User: Which surface does my minibinder cover on its target, restriction endonuclease subunit S from Candidatus Saccharibacteria?

Target: MKKALSDICYYVSDKIPVKQVRLDDYVSTENLLQNRGGLSVASKLPPSGKVTAFQAGDALVSNIRPYFKKIWLADRSGGASNDVLVFRKLNDNICEKYLYYILADDRFFAFSTASASGSKMPRGDKSQIMNYPVKLPPLEVQKKITDILSSLDEKIELNRRMNETLEQLGQALFRHYFVDKTKQSNGNIQTIPLGKKFHLKRGRSLQARDMICGDTPVISGGLKPAGFHNEANTTAPVITISASGANAGFVSVWGEPVWSADSSYIDSTITKYVYTYYLFLKNKQKEIYDMQTGSGQPHIYPKHIELLEIADLSDCEFNGFEQRVRPLFDMIHENKKQIDYLSNIRDLLLPKLISGEIEV

Starting binder: DDDDEEYEDAIAKVAERLLEYIREYRDSDNSFFSLEQFLQALEMLYDLLKENGGDEEIVKKVKAEMAEYEKEIRKQ

Structure prediction before any mutation:
Amino acid sequence: MKKALSDICYYVSDKIPVKQVRLDDYVSTENLLQNRGGLSVASKLPPSGKVTAFQAGDALVSNIRPYFKKIWLADRSGGASNDVLVFRKLNDNICEKYLYYILADDRFFAFSTASASGSKMPRGDKSQIMNYPVKLPPLEVQKKITDILSSLDEKIELNRRMNETLEQLGQALFRHYFVDKTKQSNGNIQTIPLGKKFHLKRGRSLQARDMICGDTPVISGGLKPAGFHNEANTTAPVITISASGANAGFVSVWGEPVWSADSSYIDSTITKYVYTYYLFLKNKQKEIYDMQTGSGQPHIYPKHIELLEIADLSDCEFNGFEQRVRPLFDMIHENKKQIDYLSNIRDLLLPKLISGEIEV
Amino acid sequence: DDDDEEYEDAIAKVAERLLEYIREYRDSDNSFFSLEQFLQALEMLYDLLKENGGDEEIVKKVKAEMAEYEKEIRKQ
């Protein structure tokens, strides 16, 4: 007998007043992260009304643009907006983590996308989604599958949180030595435009059809690499700044050479103090976004970045700070490599374990 | 003043998070970070706390964790 998603779970329809929901426990399509990235903290609650009541063990899936693959396994209770589907197991024949991994599969998101209607913000069809075909092995097999996948996901999340904390430490160090000392100097330490220190270089266009198989990230206007190539046009470490699109001005740093395409860069051929300037630019990230020009296609030009003011400290002071934070960024880069490695393993295993191609 | 207190609070929050994550790494049998890397991060945090008059309780926790890593490194 064929099983459908409706045979193993249902949509939660219980409501609670939004006033009973803490901001940290509110879930909308905005704070669900793409590509199974989990949940971030919401920017605000709805001003009034009721939201779907969810509990620990529920799987929350954004129903807006299902190809964004926004899903979260709840570890607590809270409230979800109407555009978030809340799936709960129907009975004891399915474990909650196994339901989560069924819904986290690319095949589920493709099925939901195929059901979607609307041109700009397609929504999955709730009724059609419940027709998604599923295989339901015995509970002991479900637990073996989820133990493998969750151990990988737990290590990925641990490394992500560690990198957030290490970056926050770097920002605290930067604020202490550059921002607070400049403020406490009573004008003895002046600021200088960044363009008096160096000039940013522009990347070179590289279309997907011209990319040759390799491991070098290609950095364009998005938040993630556009692809991979066999060649770099930068020398590590390197800062990239997205040049165009909705995320124009997004500041990143890389411990490996990259191909800068639709981005500007500051690499080790331009300055010895890449991590120091990264922390400076990241401290200015909101200001950089505010510099976007162009109503239809936002852009950030190197000349705008070069106008940003930095404390005019000595070369000795820049060098001292750079040497102090370098081990911190070494840890950050190693964590990024481990996240990529574990993510690749998880992505290879998930569909094969759920389909039964790999037996446990 | 007020800016200094806000900054000290931010450092204290970073310290609590880093200690929590380091403990989680120890509990998870994490083999891809060296003991020396964890010690370096703790030393940076300790120096920052000392220079900014950090809360005595957090300073004590960081120092205790550093001592644990130093012992583990000597066993190698």

Reply: Its two helices and connecting loop cover a helical surface, where target residues L158, M162, L169, L173, L328 and M331 form a hydrophobic strip with polar edges. All structures and binding changes here are computed, and none is confirmed by measurement. Each mutant is built on, and compared with, the best design so far, called the reference.

User: Binder L48, in helix 2, touches target A172, L173 and H176. Would ordering L48W give me a better binder?

Reply: No, a worse one is predicted, with no reliable placement on the target. Tryptophan is probably too bulky here.

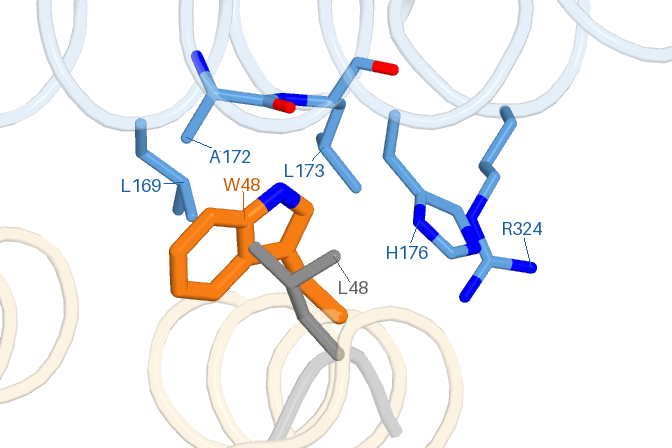
L48W is overlaid on the reference pose, old side chain gray and new orange, with target A172, L173 and H176 in blue. Dashes in these pictures mark polar contacts in a single prediction; the description keeps to bonds found in a majority of the models.

User: Binder R17 hydrogen-bonds to target Q168, M44 meets P327 and L328, and L48 lies against L173. Say whether R17M/M44F/L48N hurts or helps.

Reply: It hurts in the prediction, and the binding position is uncertain. Losing a hydrogen bond, enlarging M44 or making L48 polar could each contribute.

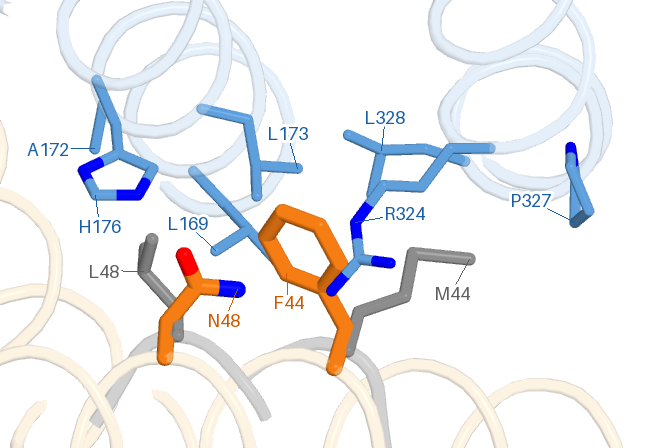
M44F and L48N are overlaid on the reference pose near target L173, P327 and L328.

User: In helix 1, Y7 contacts target A172, R175 and H176, hydrogen-bonding to the A172 backbone, while V14 touches Q168 and L169. Does Y7F/V14P strengthen the hold?

Reply: Yes, predicted binding strengthens, making this the reference. F7 meets target L173 and H176, and P14 meets L169, although the binder's D47 salt bridge and one E51 hydrogen bond disappear. Phenylalanine may suit the hydrophobic strip, and proline may bend the helix, but their effects aren't separable.

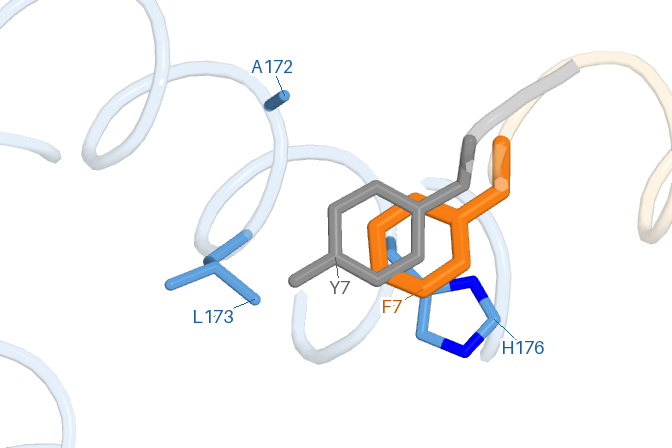
Y7F is shown in the new pose with target A172, L173 and H176.

User: Loop residue N30 rests against target K155. Does the binder bind better with N30T?

Reply: No, about the same, as modelled. T30 makes a backbone hydrogen bond to target K155, which presumably needs no particular side chain. N30 stays.

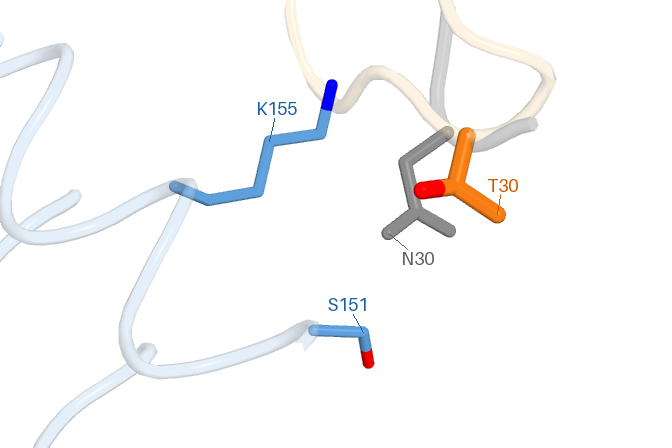
N30T appears beside target S151 and K155.

User: Binder F7 touches target L173 and H176, while loop residue S34 has no steady partner. Would ordering F7T/S34Q give me a better binder?

Reply: No, an equivalent one is expected, so the reference stands. T7 keeps target H176 and hydrogen-bonds to D180, while Q34 grazes E334. The polar contact may offset the lost ring.

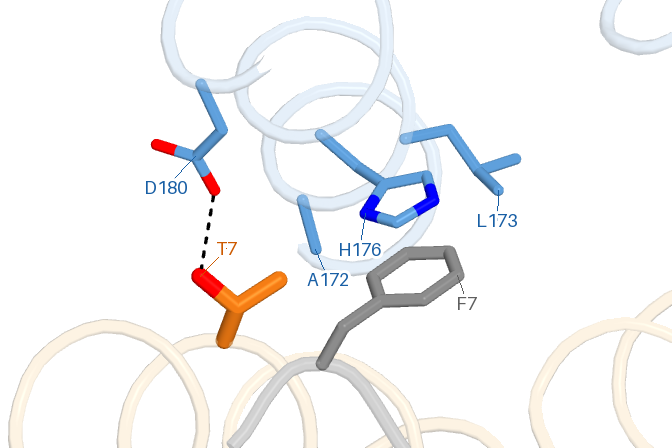
F7T is drawn with target L173, H176 and D180.

User: Binder L18 contacts target M162 and L166, E24 contacts L158, and F33 currently has no consistent contact. Say whether L18S/E24V/F33L hurts or helps.

Reply: It hurts predicted binding greatly, leaving no dependable pose. Putting serine against hydrophobic residues is one plausible cause among the three mutations.

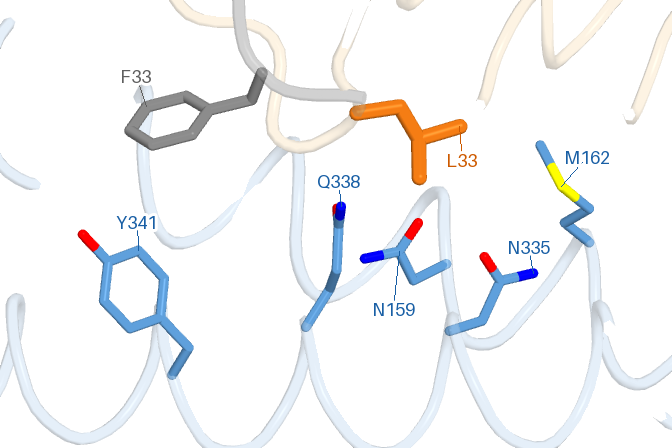
F33L is overlaid on the reference pose near target N159, N335 and Q338.

User: Binder I11 touches target L169, E24 touches L158, and A41 skims M331. Does I11L/E24R/A41I strengthen the hold?

Reply: Yes, computed binding strengthens, and all three enter the reference. I41, in helix 2, reaches target P327 and M331, R24 keeps L158, and L11 only brushes L169 and A172. Isoleucine may fill space that alanine leaves empty, though it isn't tested alone.

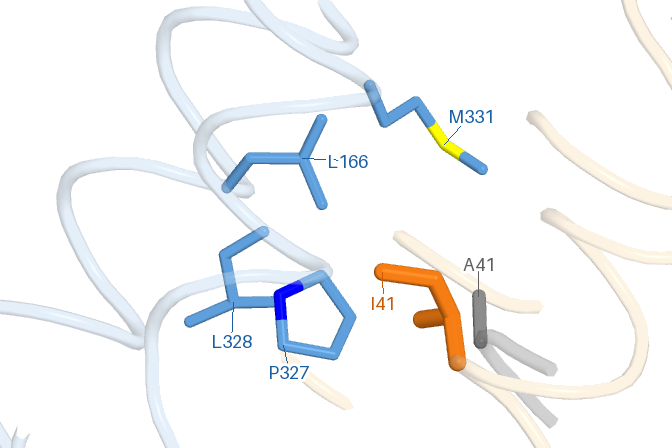
A41I is shown in the new pose with target P327, L328 and M331.

User: Binder F7 meets target L173 and H176, F32 meets Q338, Y341 and L342, and Q37 grazes D330. Is binding better with F7I/F32M/Q37V?

Reply: No, it is predicted to be worse. I7 contacts target R175, M32 keeps only Q338, and V37 meets M331. Removing two aromatic rings may cost hydrophobic coverage.

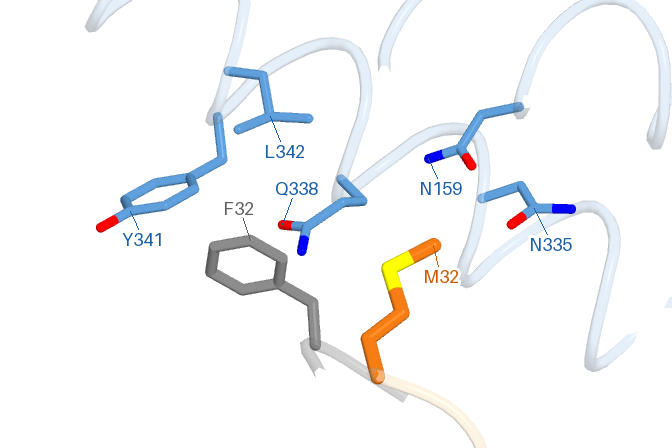
F32M appears with target Q338, Y341 and L342.

User: In helix 1, L11 lightly contacts target L169 and A172, and I22 just reaches M162. Would ordering L11T/I22R give me a better binder?

Reply: No, a far worse one is predicted, without a trustworthy pose. Arginine's charge might disturb the hydrophobic interface or the binder's own fold, and threonine may contribute.

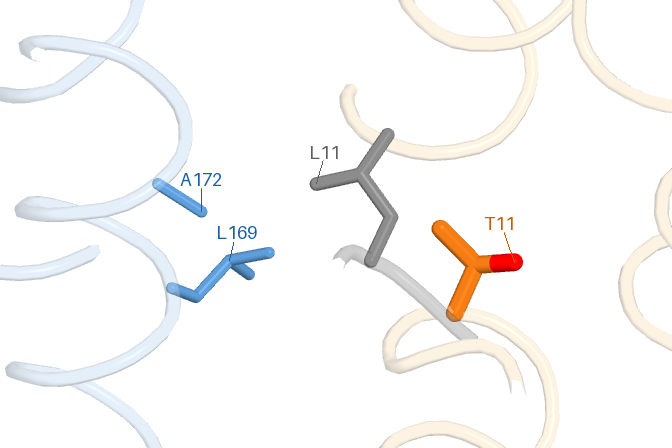
L11T is overlaid on the reference pose beside target L169 and A172.

User: Binder L48 now sits against target L173. Say whether L48F hurts or helps.

Reply: It hurts modelled binding, although F48 touches target L173, Y177 and R324, and binder N52 gains H176. These contacts don't explain the loss, but, as with tryptophan, a ring may fit less comfortably than leucine.

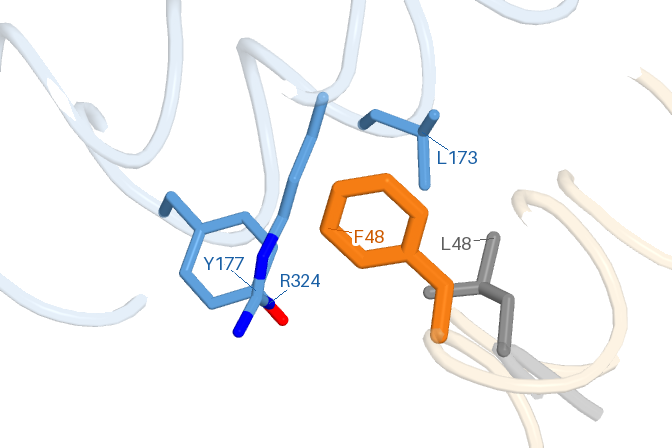
L48F is drawn with target L173, Y177 and R324.

User: Loop residue F33 now contacts target E334, N335 and Q338. Does F33M strengthen the hold?

Reply: No, predicted binding stays roughly where it is, and F33 remains. M33 meets target M331 instead, perhaps an even trade.

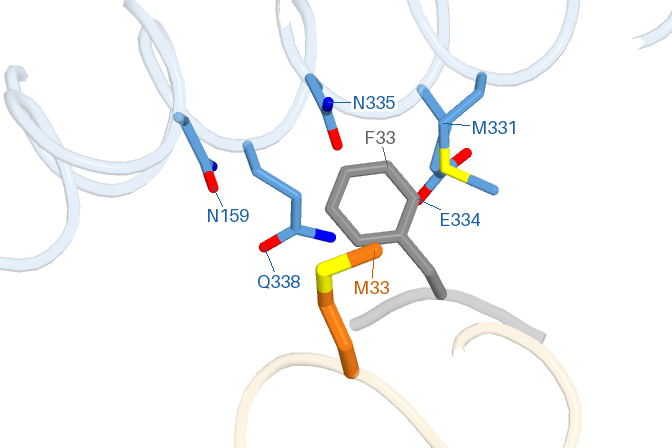
F33M appears among target M331, E334, N335 and Q338.

User: Binder L18 rests on target L166, and Q40 on P327. Does the binder bind better with L18S/Q40V?

Reply: No, worse, by prediction. The binder shifts, leaving S18 and V40 faintly touching target T165 and P327, respectively. Despite gains elsewhere, binder Y21 loses L158 and M162. Both mutants containing L18S suffer, suggesting that leucine's hydrophobic bulk matters.

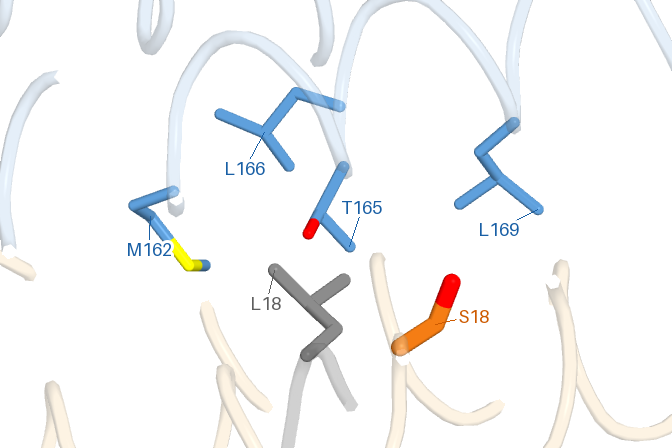
L18S is shown with target M162, T165 and L166.

User: Binder L11 brushes target L169 and A172, Y21 covers L158, R161, M162 and T165, and E51 grazes Y177. Would ordering L11T/Y21F/E51D give me a better binder?

Reply: No, an equivalent one is predicted, so none is kept. In a shifted pose, T11 has no lasting contact, D51 meets target H176, and F21 retains tyrosine's partners, suggesting the hydroxyl is dispensable. Tolerance of L11T here casts suspicion on I22R in the earlier pair.

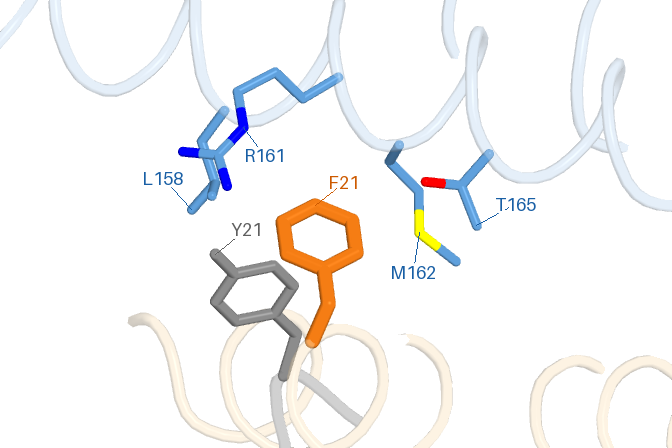
Y21F is shown in the new pose with target L158, R161, M162 and T165.

User: In helix 2, Q40 lies against target P327. Does Q40R strengthen the hold?

Reply: Yes, predicted binding strengthens greatly, and this becomes the reference. R40 forms a salt bridge with target E334. The binder repositions, with P14 gaining target Q168, N30 hydrogen-bonding to the S151 backbone, and R24 leaving L158. Pairing opposite charges beside the hydrophobic strip probably favors this arrangement.

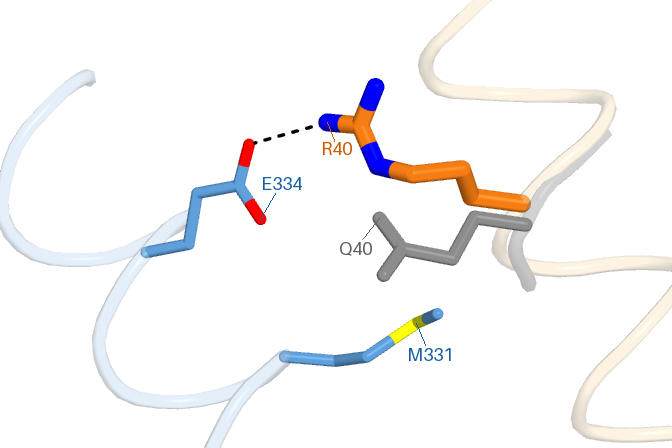
Q40R is shown in the new pose with target M331 and E334.

User: Binder F7 contacts target L173 and H176, and M44 contacts L328 and M331. Say whether F7L/M44Y hurts or helps.

Reply: It hurts, with a large predicted loss. Both keep their partners, L7 adds target A172, and Y44 adds P327 and a hydrogen bond to the R324 backbone. However, binder P14 loses Q168 and N30 loses S151. Tyrosine's bulk may disrupt the wider fit, consistent with the mutant containing M44F, though neither mutation is isolated.

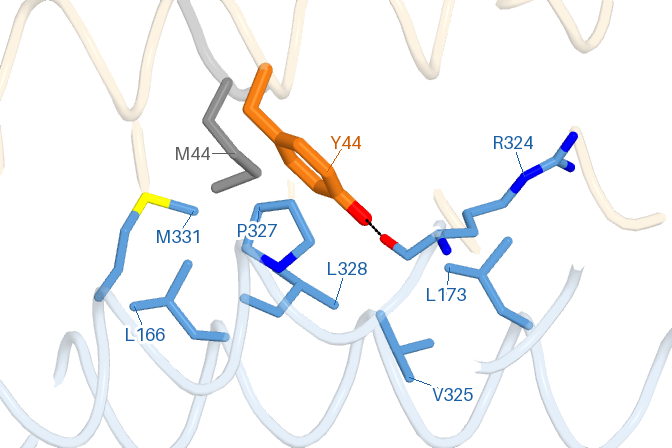
M44Y appears with target R324, P327, L328 and M331.

User: Which design comes out best, and what does this target want?

Reply: The best carries Y7F/I11L/V14P/E24R/Q40R/A41I. It is predicted to bind far better than the start, with a confidently modelled interface.

Final binder: DDDDEEFEDALAKPAERLLEYIRRYRDSDNSFFSLEQFLRILEMLYDLLKENGGDEEIVKKVKAEMAEYEKEIRKQ

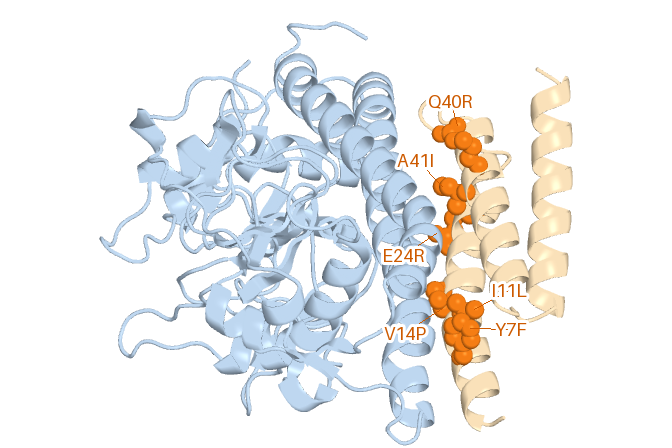
The whole final complex shows the target pale blue, the binder pale orange and the mutated side chains as orange spheres.

The predictions favor hydrophobic coverage of the strip, with a complementary charge at its edge. The clearest single gain is binder R40, opposite target E334. Leucine is preferred at binder position 48, against target L173 and L328, where aromatic replacements fare worse.

Combined mutations give more tentative support to aliphatic L18 and I41 near target M162, flexible M44 against target L328 and M331, and aromatic rings at binder positions 21 and 32. F7 and P14 help as a pair, though threonine at 7 is tolerated in one mutant. Binder N30, Q37 and N52 supply surrounding hydrogen bonds.

The predictions argue against serine at binder position 18, arginine at 22 and bulky rings at 44 or 48, even where a larger side chain touches more of the target.